Side-chain edits at the interface of a minibinder and a sigma-70 factor

The surface that the binder covers is formed by several helical segments and their neighbouring loops, and it mixes aliphatic and aromatic side chains with charged and polar ones. It belongs to a sigma-70 family RNA polymerase sigma factor from Comamonadaceae. The binder is a 63-residue minibinder with two helices at the interface. All structures and binding outcomes described here are computational predictions, and none comes from an assay.

Target sequence: MARIDRIKKRLDNWALWKCRGDGGGLGFHTRNILAVDVWARGSYNGAMIPVFEQEAEETNQAVEWLKESRPQVFTTLQRIYLQDLGVNETARRYGVSKSTVCSHLEQADAAIDLWLQERTLEKERAQVKARAEAAALKRSFTT

Starting binder sequence: SDQLPGESDDERRARLEQILILARAAIRNSGHYKDDGEIGKQFRIYYNNAKALEARVLELLAQ

Here is the predicted structure of the unmutated complex.
């Protein structure tokens, strides 16, 4: 079973969003080496590290749901994406096989994809309901 | 020296390692788009900057 490429991209974006500290995650300080040393000579501004913020927030909601429903899979995501460990090192630290780590990533992809699909359908149903209520209200004012 | 006032050697190493994680996350994310036509020009700039940051942090960690 292969990884889902669009979910891999979402998780890379989510990891960056977490590492910047936007979602209250890793606690990187604004006084990191980006602000103090490495770029003082090169005029780099650490605040200019781009991320797709709305997409990252949505992915984070799916990952938080996964934390509650499949905690072992969630822990693997933290190791791979937020600690930048490889599959081999993650397997070693957990005391599990590399195939178990890969299975967790494939499970995460599928679960996040399903969660996002269900969220889209829920939003569509809410929009249909809201339009119906607005139309009913508009008719009451014109009558 | 890149060590912050009042920072221990262990605290410095931990800070640099967290910055390295950030740089590598930026490399992965910008790398998805760096070859995507016109918008890719901006992501190549971000990608190259993240690579430069990674390299500098690795130099500092080696000190």
């Amino acid at each position: 079973m292969a990884r889902i490429d669009r979910i891999k991209k979402r998780l890379d974006n989510w990891a960056l969003w977490k590492c910047r500290g936007d979602g209250g995650g890793l606690g990187f300080h604004t006084r990191n080496i980006l602000a103090v040393d490495v770029w003082a000579r090169g005029s780099y501004n650490g605040a200019m590290i781009p991320v797709f913020e709305q997409e990252a927030e949505e992915t984070n909601q799916a990952v938080e749901w996964l934390k509650e429903s499949r905690p072992q899979v969630f822990t693997t995501l933290q190791r791979i994406y937020l600690q930048d460990l490889g599959v081999n090192e993650t397997a070693r630290r957990y005391g599990v096989s590399k195939s178990t780590v890969c299975s967790h990533l494939e499970q995460a992809d599928a679960a996040i994809d399903l969660w996002l699909q269900e969220r889209t359908l829920e939003k569509e149903r809410a929009q249909v309901k809201a339009r119906a209520e607005a139309a009913a209200l508009k008719r009451s004012f014109t009558t | 020296s890149d060590q912050l006032p009042g920072e221990s050697d262990d605290e410095r190493r931990a800070r640099l390692e967290q910055i390295l994680i950030l740089a590598r996350a930026a490399i992965r994310n910008s790398g998805h788009y760096k070859d995507d036509g016109e918008i890719g020009k901006q992501f190549r700039i971000y990608y190259n900057n993240a690579k430069a940051l990674e390299a500098r942090v690795l130099e500092l960690l080696a000190q």

In the starting model, the binder's first helix provides most of the contact. Its Ile19, Leu22 and Ala25 meet a largely nonpolar area that includes target Leu16, Cys19, Ile33 and Ile49. Binder Ile21, Arg24, Arg28, Asn29 and His32 face a more polar area around target Asp12, Asn13 and Asp84. Binder Tyr33 and, from the second helix, Phe43 rest against target Phe52, while binder Tyr46 and Leu53 meet target Pro50 and Ile33, respectively. Each mutant is made by editing the binder in the best design so far.

(1) Applied to the starting design, Arg56 to Ala is predicted to be binding-neutral. The arginine, on the second helix, only grazes target Arg41, and the alanine only grazes target Val38. Removing a long, charged side chain probably costs little because it makes so little contact to begin with. The starting design is kept.

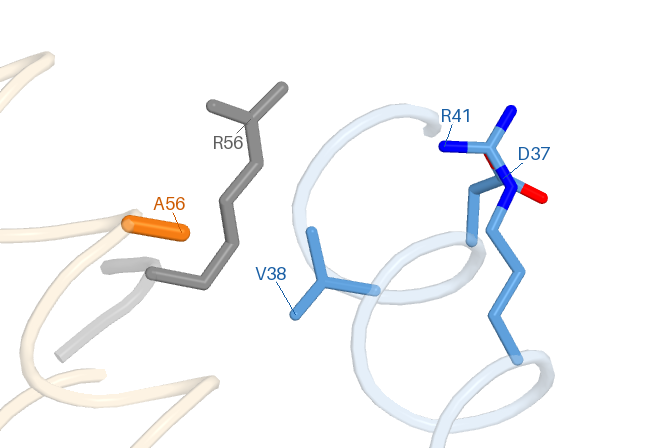
Binder Arg56 to Ala is shown near target Asp37, Val38 and Arg41, with the old side chain in gray, the new one in orange and the target residues in blue. The close-ups each come from a single predicted structure, whose polar contacts are dashed; only those that persist from model to model count as bonds in the text.

(2) Bearing the edits Leu4 to Val and Leu22 to Trp, the binder is predicted to bind the target less strongly. Position 4, in a loop, goes from having no lasting contact to brushing target Asn32. On the first helix, Leu22 sits against target Cys19, Arg20 and Ile49, whereas the tryptophan keeps Cys19 and Ile49 but trades Arg20 for target Leu16 and Phe28. The broad indole ring may fit less well despite its wider reach, although the effects of the two edits cannot be separated. Neither is carried forward.

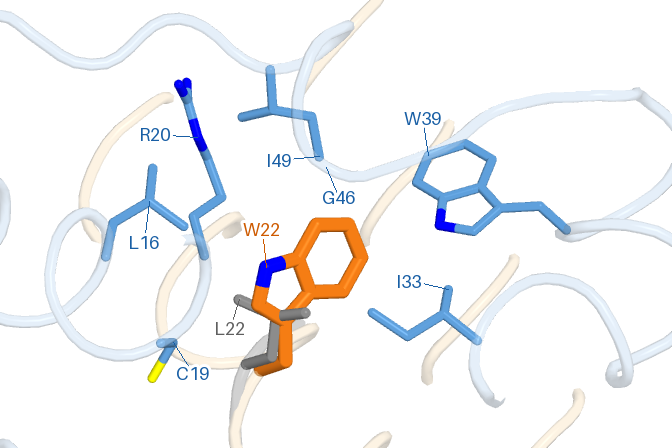
Binder Leu22 to Trp is shown among target residues including Leu16, Cys19, Arg20 and Ile49.

(3) With Arg28 to Lys and Tyr33 to Ile in place, predicted engagement of the target is far worse than for the best design so far. Arg28 forms salt bridges from the first helix to target Asp12 and Asp84, and binder Tyr33 lies against target Phe52. The mutant cannot be placed reliably on the target, so its contacts are unknown. Lysine keeps the charge but lacks the broad guanidinium group that can span two carboxylates, and isoleucine gives up an aromatic ring. Either loss could be responsible, and both edits are dropped.

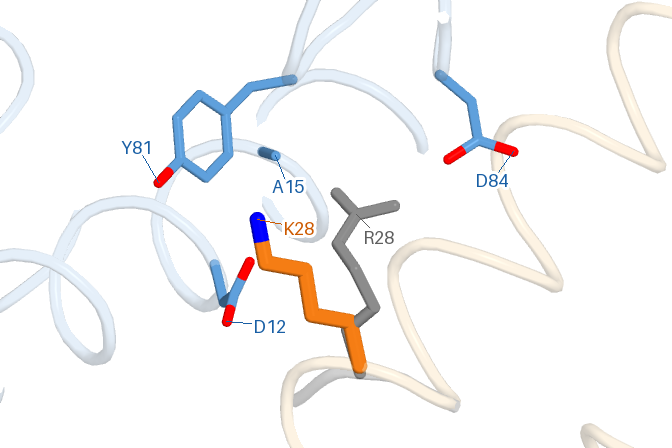
Binder Arg28 to Lys is laid onto the earlier design's pose, beside target Asp12, Ala15, Tyr81 and Asp84.

(4) Applied to the best design so far, Arg56 to Lys leaves computed binding about the same. The arginine's faint contact with target Arg41 disappears, and the lysine finds no regular partner. As with alanine here, little seems to be at stake, and the edit is not kept.

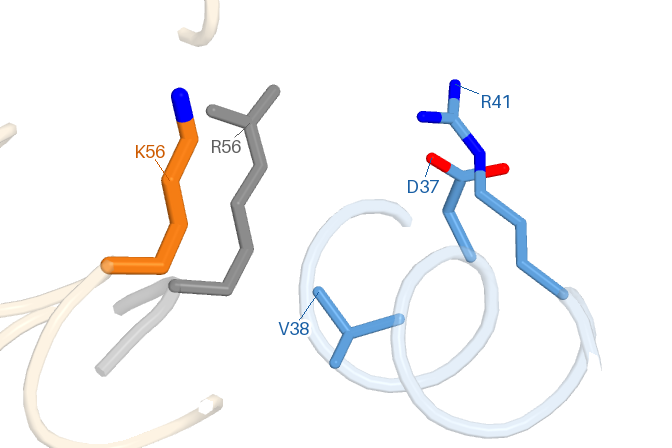
Binder Arg56 to Lys is shown with target Asp37, Val38 and Arg41.

(5) Carrying Arg24 to Ile and Ala25 to Thr, the binder is expected to bind far less strongly. Before the edits, these first-helix neighbours supply a salt bridge to target Asp84 and packing against target Leu16, respectively. Afterwards, no dependable bound arrangement emerges. Isoleucine cannot pair with a carboxylate, threonine adds bulk and a hydroxyl beside a nonpolar residue, and both are beta-branched, which tends to disfavor a helix. Any of these may contribute, and the mutant is set aside.

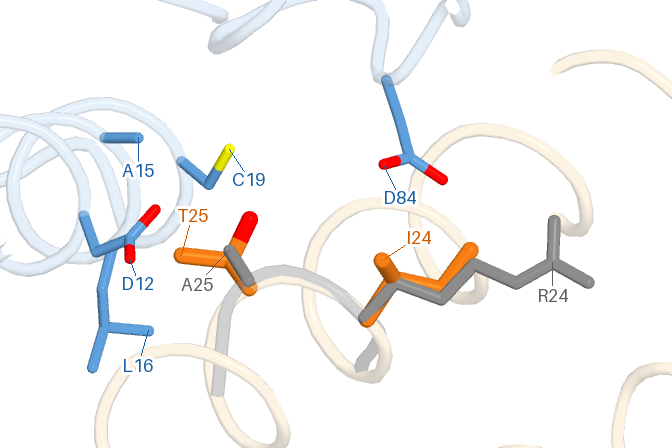
Binder Arg24 to Ile and Ala25 to Thr are overlaid on the earlier design's pose, near target Asp12, Leu16, Cys19 and Asp84.

(6) With Arg56 to Glu in place, the target is predicted to be engaged about as well as by the best design so far. Where the arginine only skims the like-charged target Arg41, the glutamate forms a salt bridge with it and also packs against target Val38, and the binder shifts on the target. The new contacts look favorable, so they do not explain the absence of a gain. The starting design remains the reference.

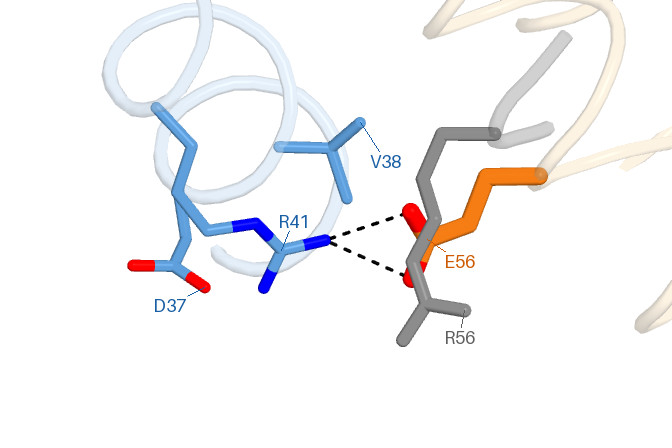
Binder Arg56 to Glu is shown beside target Asp37, Val38 and Arg41.

(7) Applied together, Leu22 to Met and Ala26 to Glu strongly disfavor predicted binding. In the unedited first helix, Leu22 packs against target Cys19, Arg20 and Ile49, and binder Ala26 lies just within reach of target Leu16 and Ile49. The mutant's placement is too uncertain for its contacts to be read. Glutamate plausibly forces a larger, charged group against a nonpolar surface, but the more flexible methionine may share the blame. Both edits are discarded.

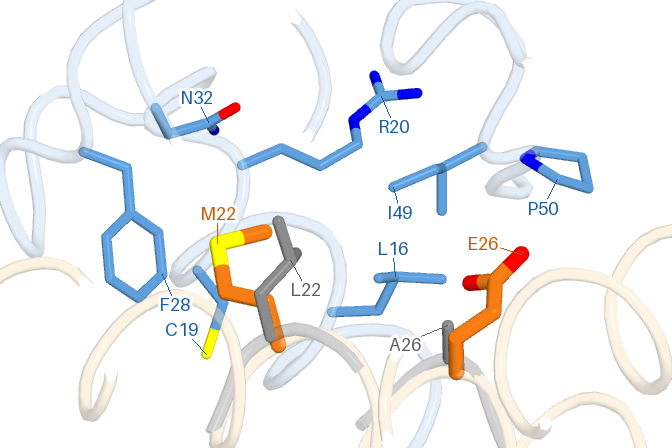
Binder Leu22 to Met and Ala26 to Glu are laid onto the earlier design's pose, among target residues including Leu16, Cys19, Arg20 and Ile49.

(8) Bearing Ile19 to Leu and Lys41 to Glu, the binder is predicted to bind the target more strongly. On the first helix, Ile19 rests against target Asn32 and Ile33, whereas the leucine makes only glancing contact with target Ala35. Position 41, on the second helix, has no consistent contact in either form. The contacts therefore do not explain the gain. Leucine's greater preference for helices or the altered surface charge might help, but neither edit is tested alone. This mutant becomes the best design so far, and both edits are carried forward.

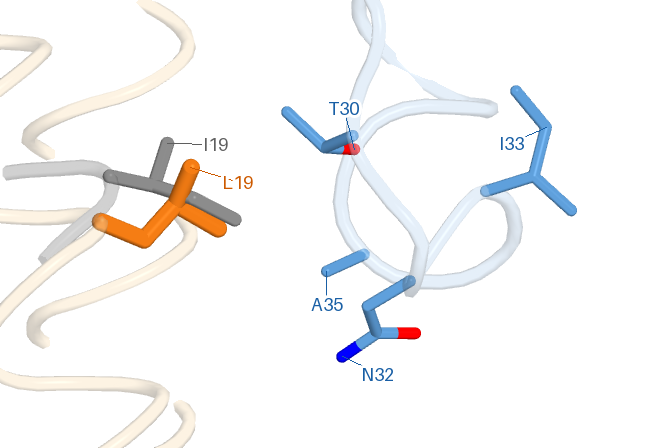
Binder Ile19 to Leu is shown with target Thr30, Asn32, Ile33 and Ala35.

(9) With Arg15 to Phe and Asn29 to Ser in place, modelled engagement is about as good as for the best design so far. Both positions are on the first helix, and the phenylalanine meets target Asn32 just as the arginine does. Binder Asn29 touches target Asp12, Asn13 and Leu16, of which the shorter serine retains only Asp12, and the binder settles in a shifted position. The lost contacts may be of little value, or may be offset elsewhere. Neither edit is kept.

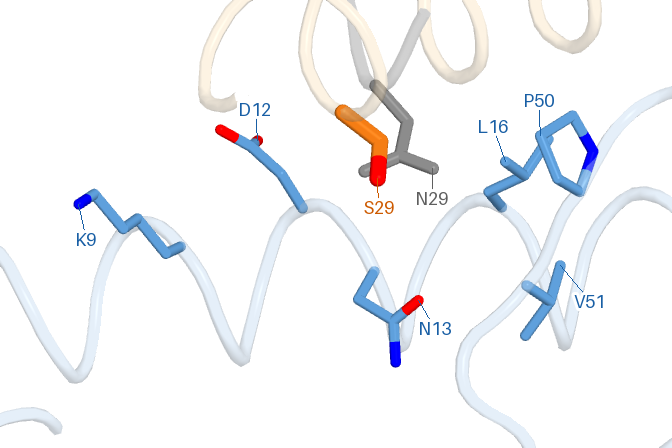
Binder Asn29 to Ser is shown among target residues including Asp12, Asn13, Leu16 and Pro50.

(10) Applied to the best design so far, Ser30 to Tyr is computed to favor binding. The serine, on the first helix, has no stable contact with the target. The tyrosine packs against target Leu16 and Pro50 and forms a hydrogen bond to the Pro50 backbone. Elsewhere, binder Ala26 now packs against target Leu16, while binder Arg28 loses its packing against target Asp12 but keeps the salt bridge. Tyrosine probably suits this site because its ring covers nonpolar surface while its hydroxyl can reach a backbone group. The edit is retained in the new best design so far.

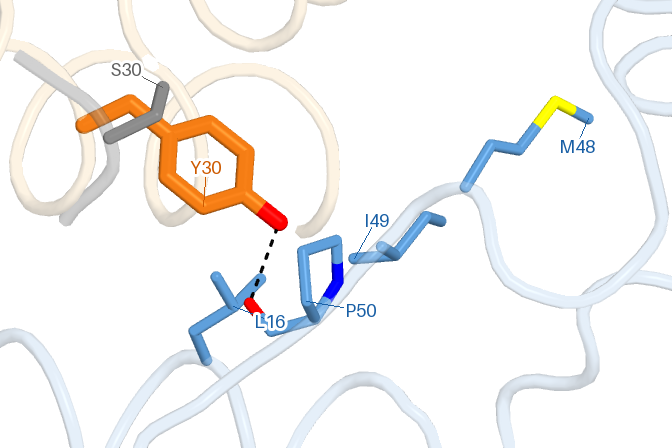
Binder Ser30 to Tyr is shown with target Leu16, Met48, Ile49 and Pro50.

(11) Bearing Leu58 to Glu, the binder has essentially unchanged predicted binding strength. Neither side chain at this second-helix position makes lasting contact with the target, which probably explains why a charge is tolerated, even though the binder's placement shifts. The edit is not adopted.

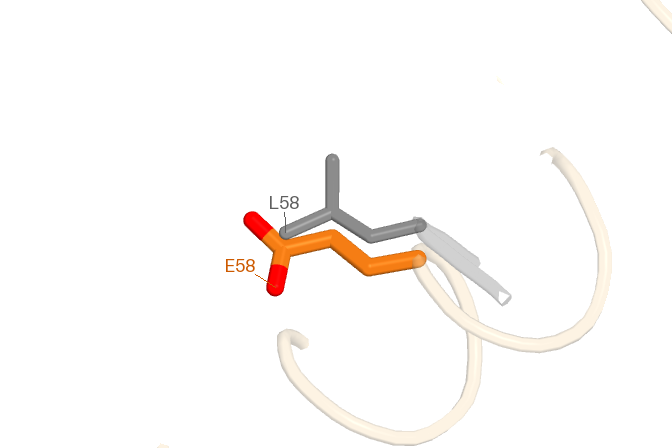
Binder Leu58 to Glu is shown with no target residue close enough to be drawn.

(12) With Ala25 to Leu and Arg28 to Phe in place, the target is expected to be engaged far worse than by the best design so far. In that design, binder Ala25 sits against target Leu16, while binder Arg28 bridges target Asp12 and Asp84 and forms a hydrogen bond to the backbone of target Tyr81. The mutant yields no trustworthy model of the complex. Phenylalanine can replace none of these polar interactions, and leucine may crowd a space suited to a methyl group. Their shares of the loss are unresolved, and both edits are dropped.

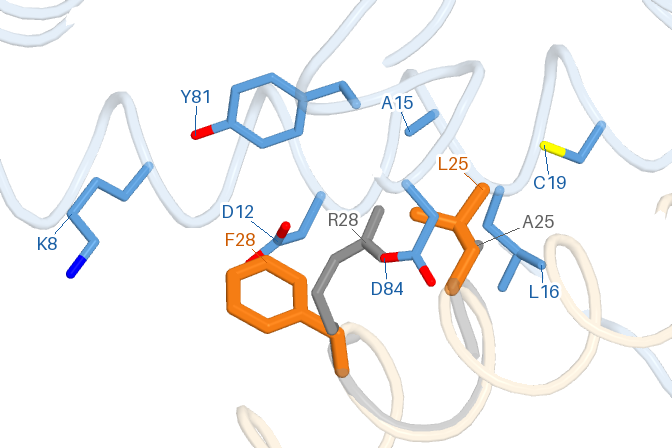
Binder Ala25 to Leu and Arg28 to Phe are overlaid on the earlier design's pose, near target Asp12, Leu16, Tyr81 and Asp84.

(13) Applied together, Ile45 to Leu and Ala55 to Lys are binding-neutral in the prediction. Both lie on the second helix, and neither holds a contact with the target before or after editing. The change in branching and the added charge thus appear to fall outside the working interface. Neither is carried forward.

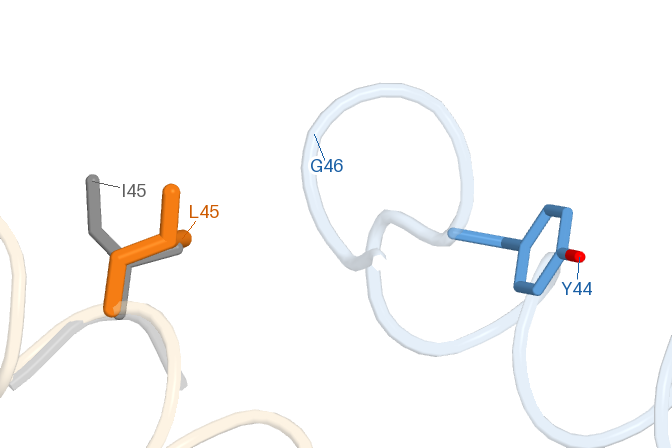
Binder Ile45 to Leu is shown with target Tyr44 and Gly46.

(14) Carrying Ile21 to Ala, the binder is predicted to bind less strongly. The isoleucine extends from the first helix to pack against target Gln83 and Asp84, whereas the alanine merely brushes target Cys19 and Leu82. Because the edit is made alone, the loss can be assigned to this position. It suggests that nonpolar bulk is useful here even though the partners are polar residues. Ile21 stays.

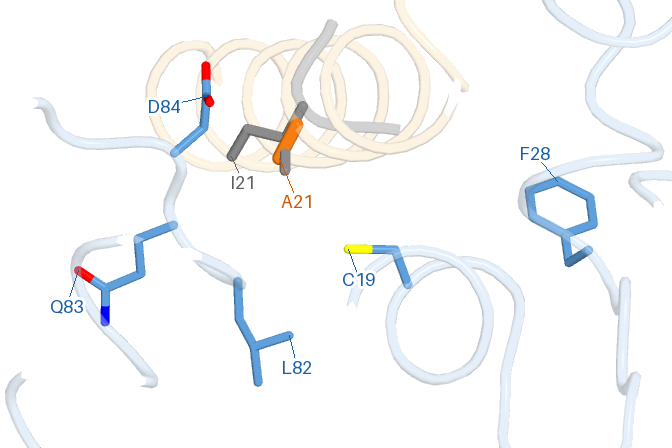
Binder Ile21 to Ala is shown among target residues including Cys19, Leu82, Gln83 and Asp84.

(15) With Gln18 to Arg in place, computed engagement is on a par with the best design so far. The glutamine, on the first helix, makes marginal contact with target Phe28, and the arginine has no persistent partner. So light a contact seems dispensable, and the edit is not kept.

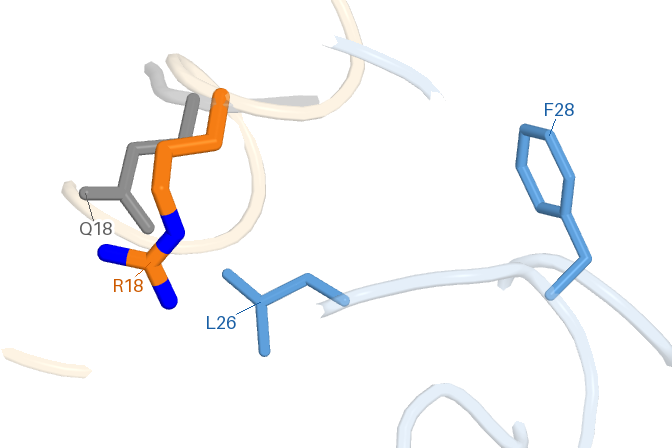
Binder Gln18 to Arg is shown beside target Leu26 and Phe28.

(16) Applied alone to the best design so far, Ala55 to Lys is predicted to be binding-neutral. Neither residue maintains contact with the target from this part of the second helix, in agreement with mutant 13, where the same edit is one of a pair. The design keeps its alanine.

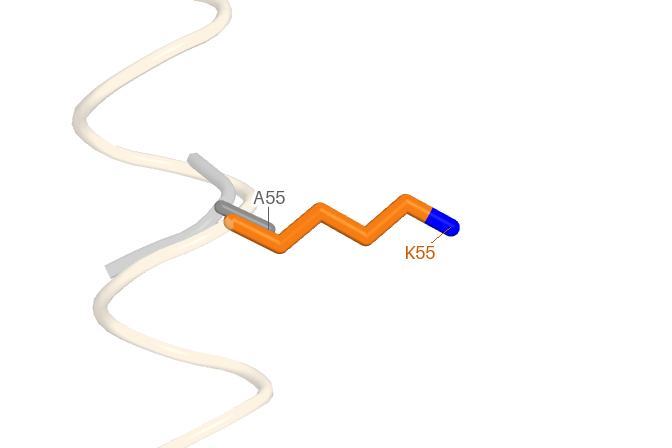
Binder Ala55 to Lys is shown without target residues, none being near enough to draw.

(17) Bearing Gln18 to Arg and Asn29 to Ser, the binder is expected to bind with about the same strength. Position 18 exchanges a light touch on target Phe28 for one on target Leu26. The serine keeps target Asp12 but gives up the asparagine's packing against target Asn13 and Leu16 and its hydrogen bond to the Asn13 backbone. Binder Asn49 also loses contact with target Tyr44. These losses do not account for a neutral outcome, but together with mutant 9 the result suggests that the asparagine at position 29 is not essential. Neither edit is adopted.

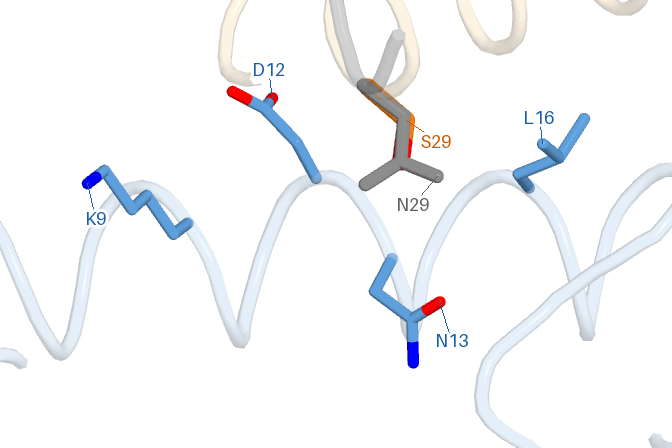
Binder Asn29 to Ser is shown with target Lys9, Asp12, Asn13 and Leu16.

The best design overall is mutant 10, which carries Ile19 to Leu, Ser30 to Tyr and Lys41 to Glu. Its predicted binding is far better than that of the starting design, and its interface is modelled with confidence. In this model, binder Leu19 rests against target Leu34, and binder Leu22 against target Cys19, Arg20 and Phe28.

Final binder sequence: SDQLPGESDDERRARLEQLLILARAAIRNYGHYKDDGEIGEQFRIYYNNAKALEARVLELLAQ

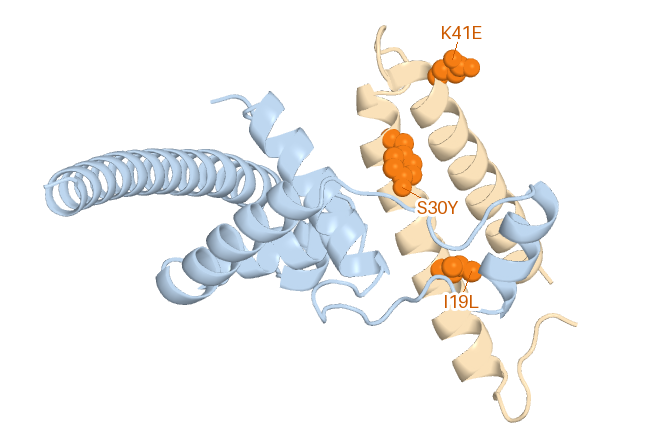
The whole final complex is shown with the target in pale blue, the binder in pale orange and the side chains that differ from the start as orange spheres.

Against this target, the predictions favor a first helix that joins nonpolar packing around target Leu16 to positive charge facing target Asp12 and Asp84. The clearest evidence, from single edits, supports a tyrosine at binder position 30 that reaches target Leu16 and Pro50, and a bulky aliphatic residue such as isoleucine at binder position 21. Paired edits, which cannot separate their members, support keeping arginine at binder positions 24 and 28, leucine at 22 and small alanines at 25 and 26, and they favor Leu19 together with Glu41. The binder's aromatic Tyr33, Phe43 and Tyr46 cover target Phe52 and Pro50, and its His32 forms a hydrogen bond to target Asp12, in both the starting and final models, although none is tested alone.

The predictions disfavor trimming binder Ile21, and they disfavor the mutants that replace the salt-bridging arginines or put larger or charged side chains at binder positions 22, 25 and 26. They are largely indifferent to the edits tried at binder positions 15, 18, 29, 45, 55, 56 and 58, even when one adds a salt bridge. What they favor is preserving the close-fitting central face of the first helix while extending it onto the adjacent nonpolar surface of the target.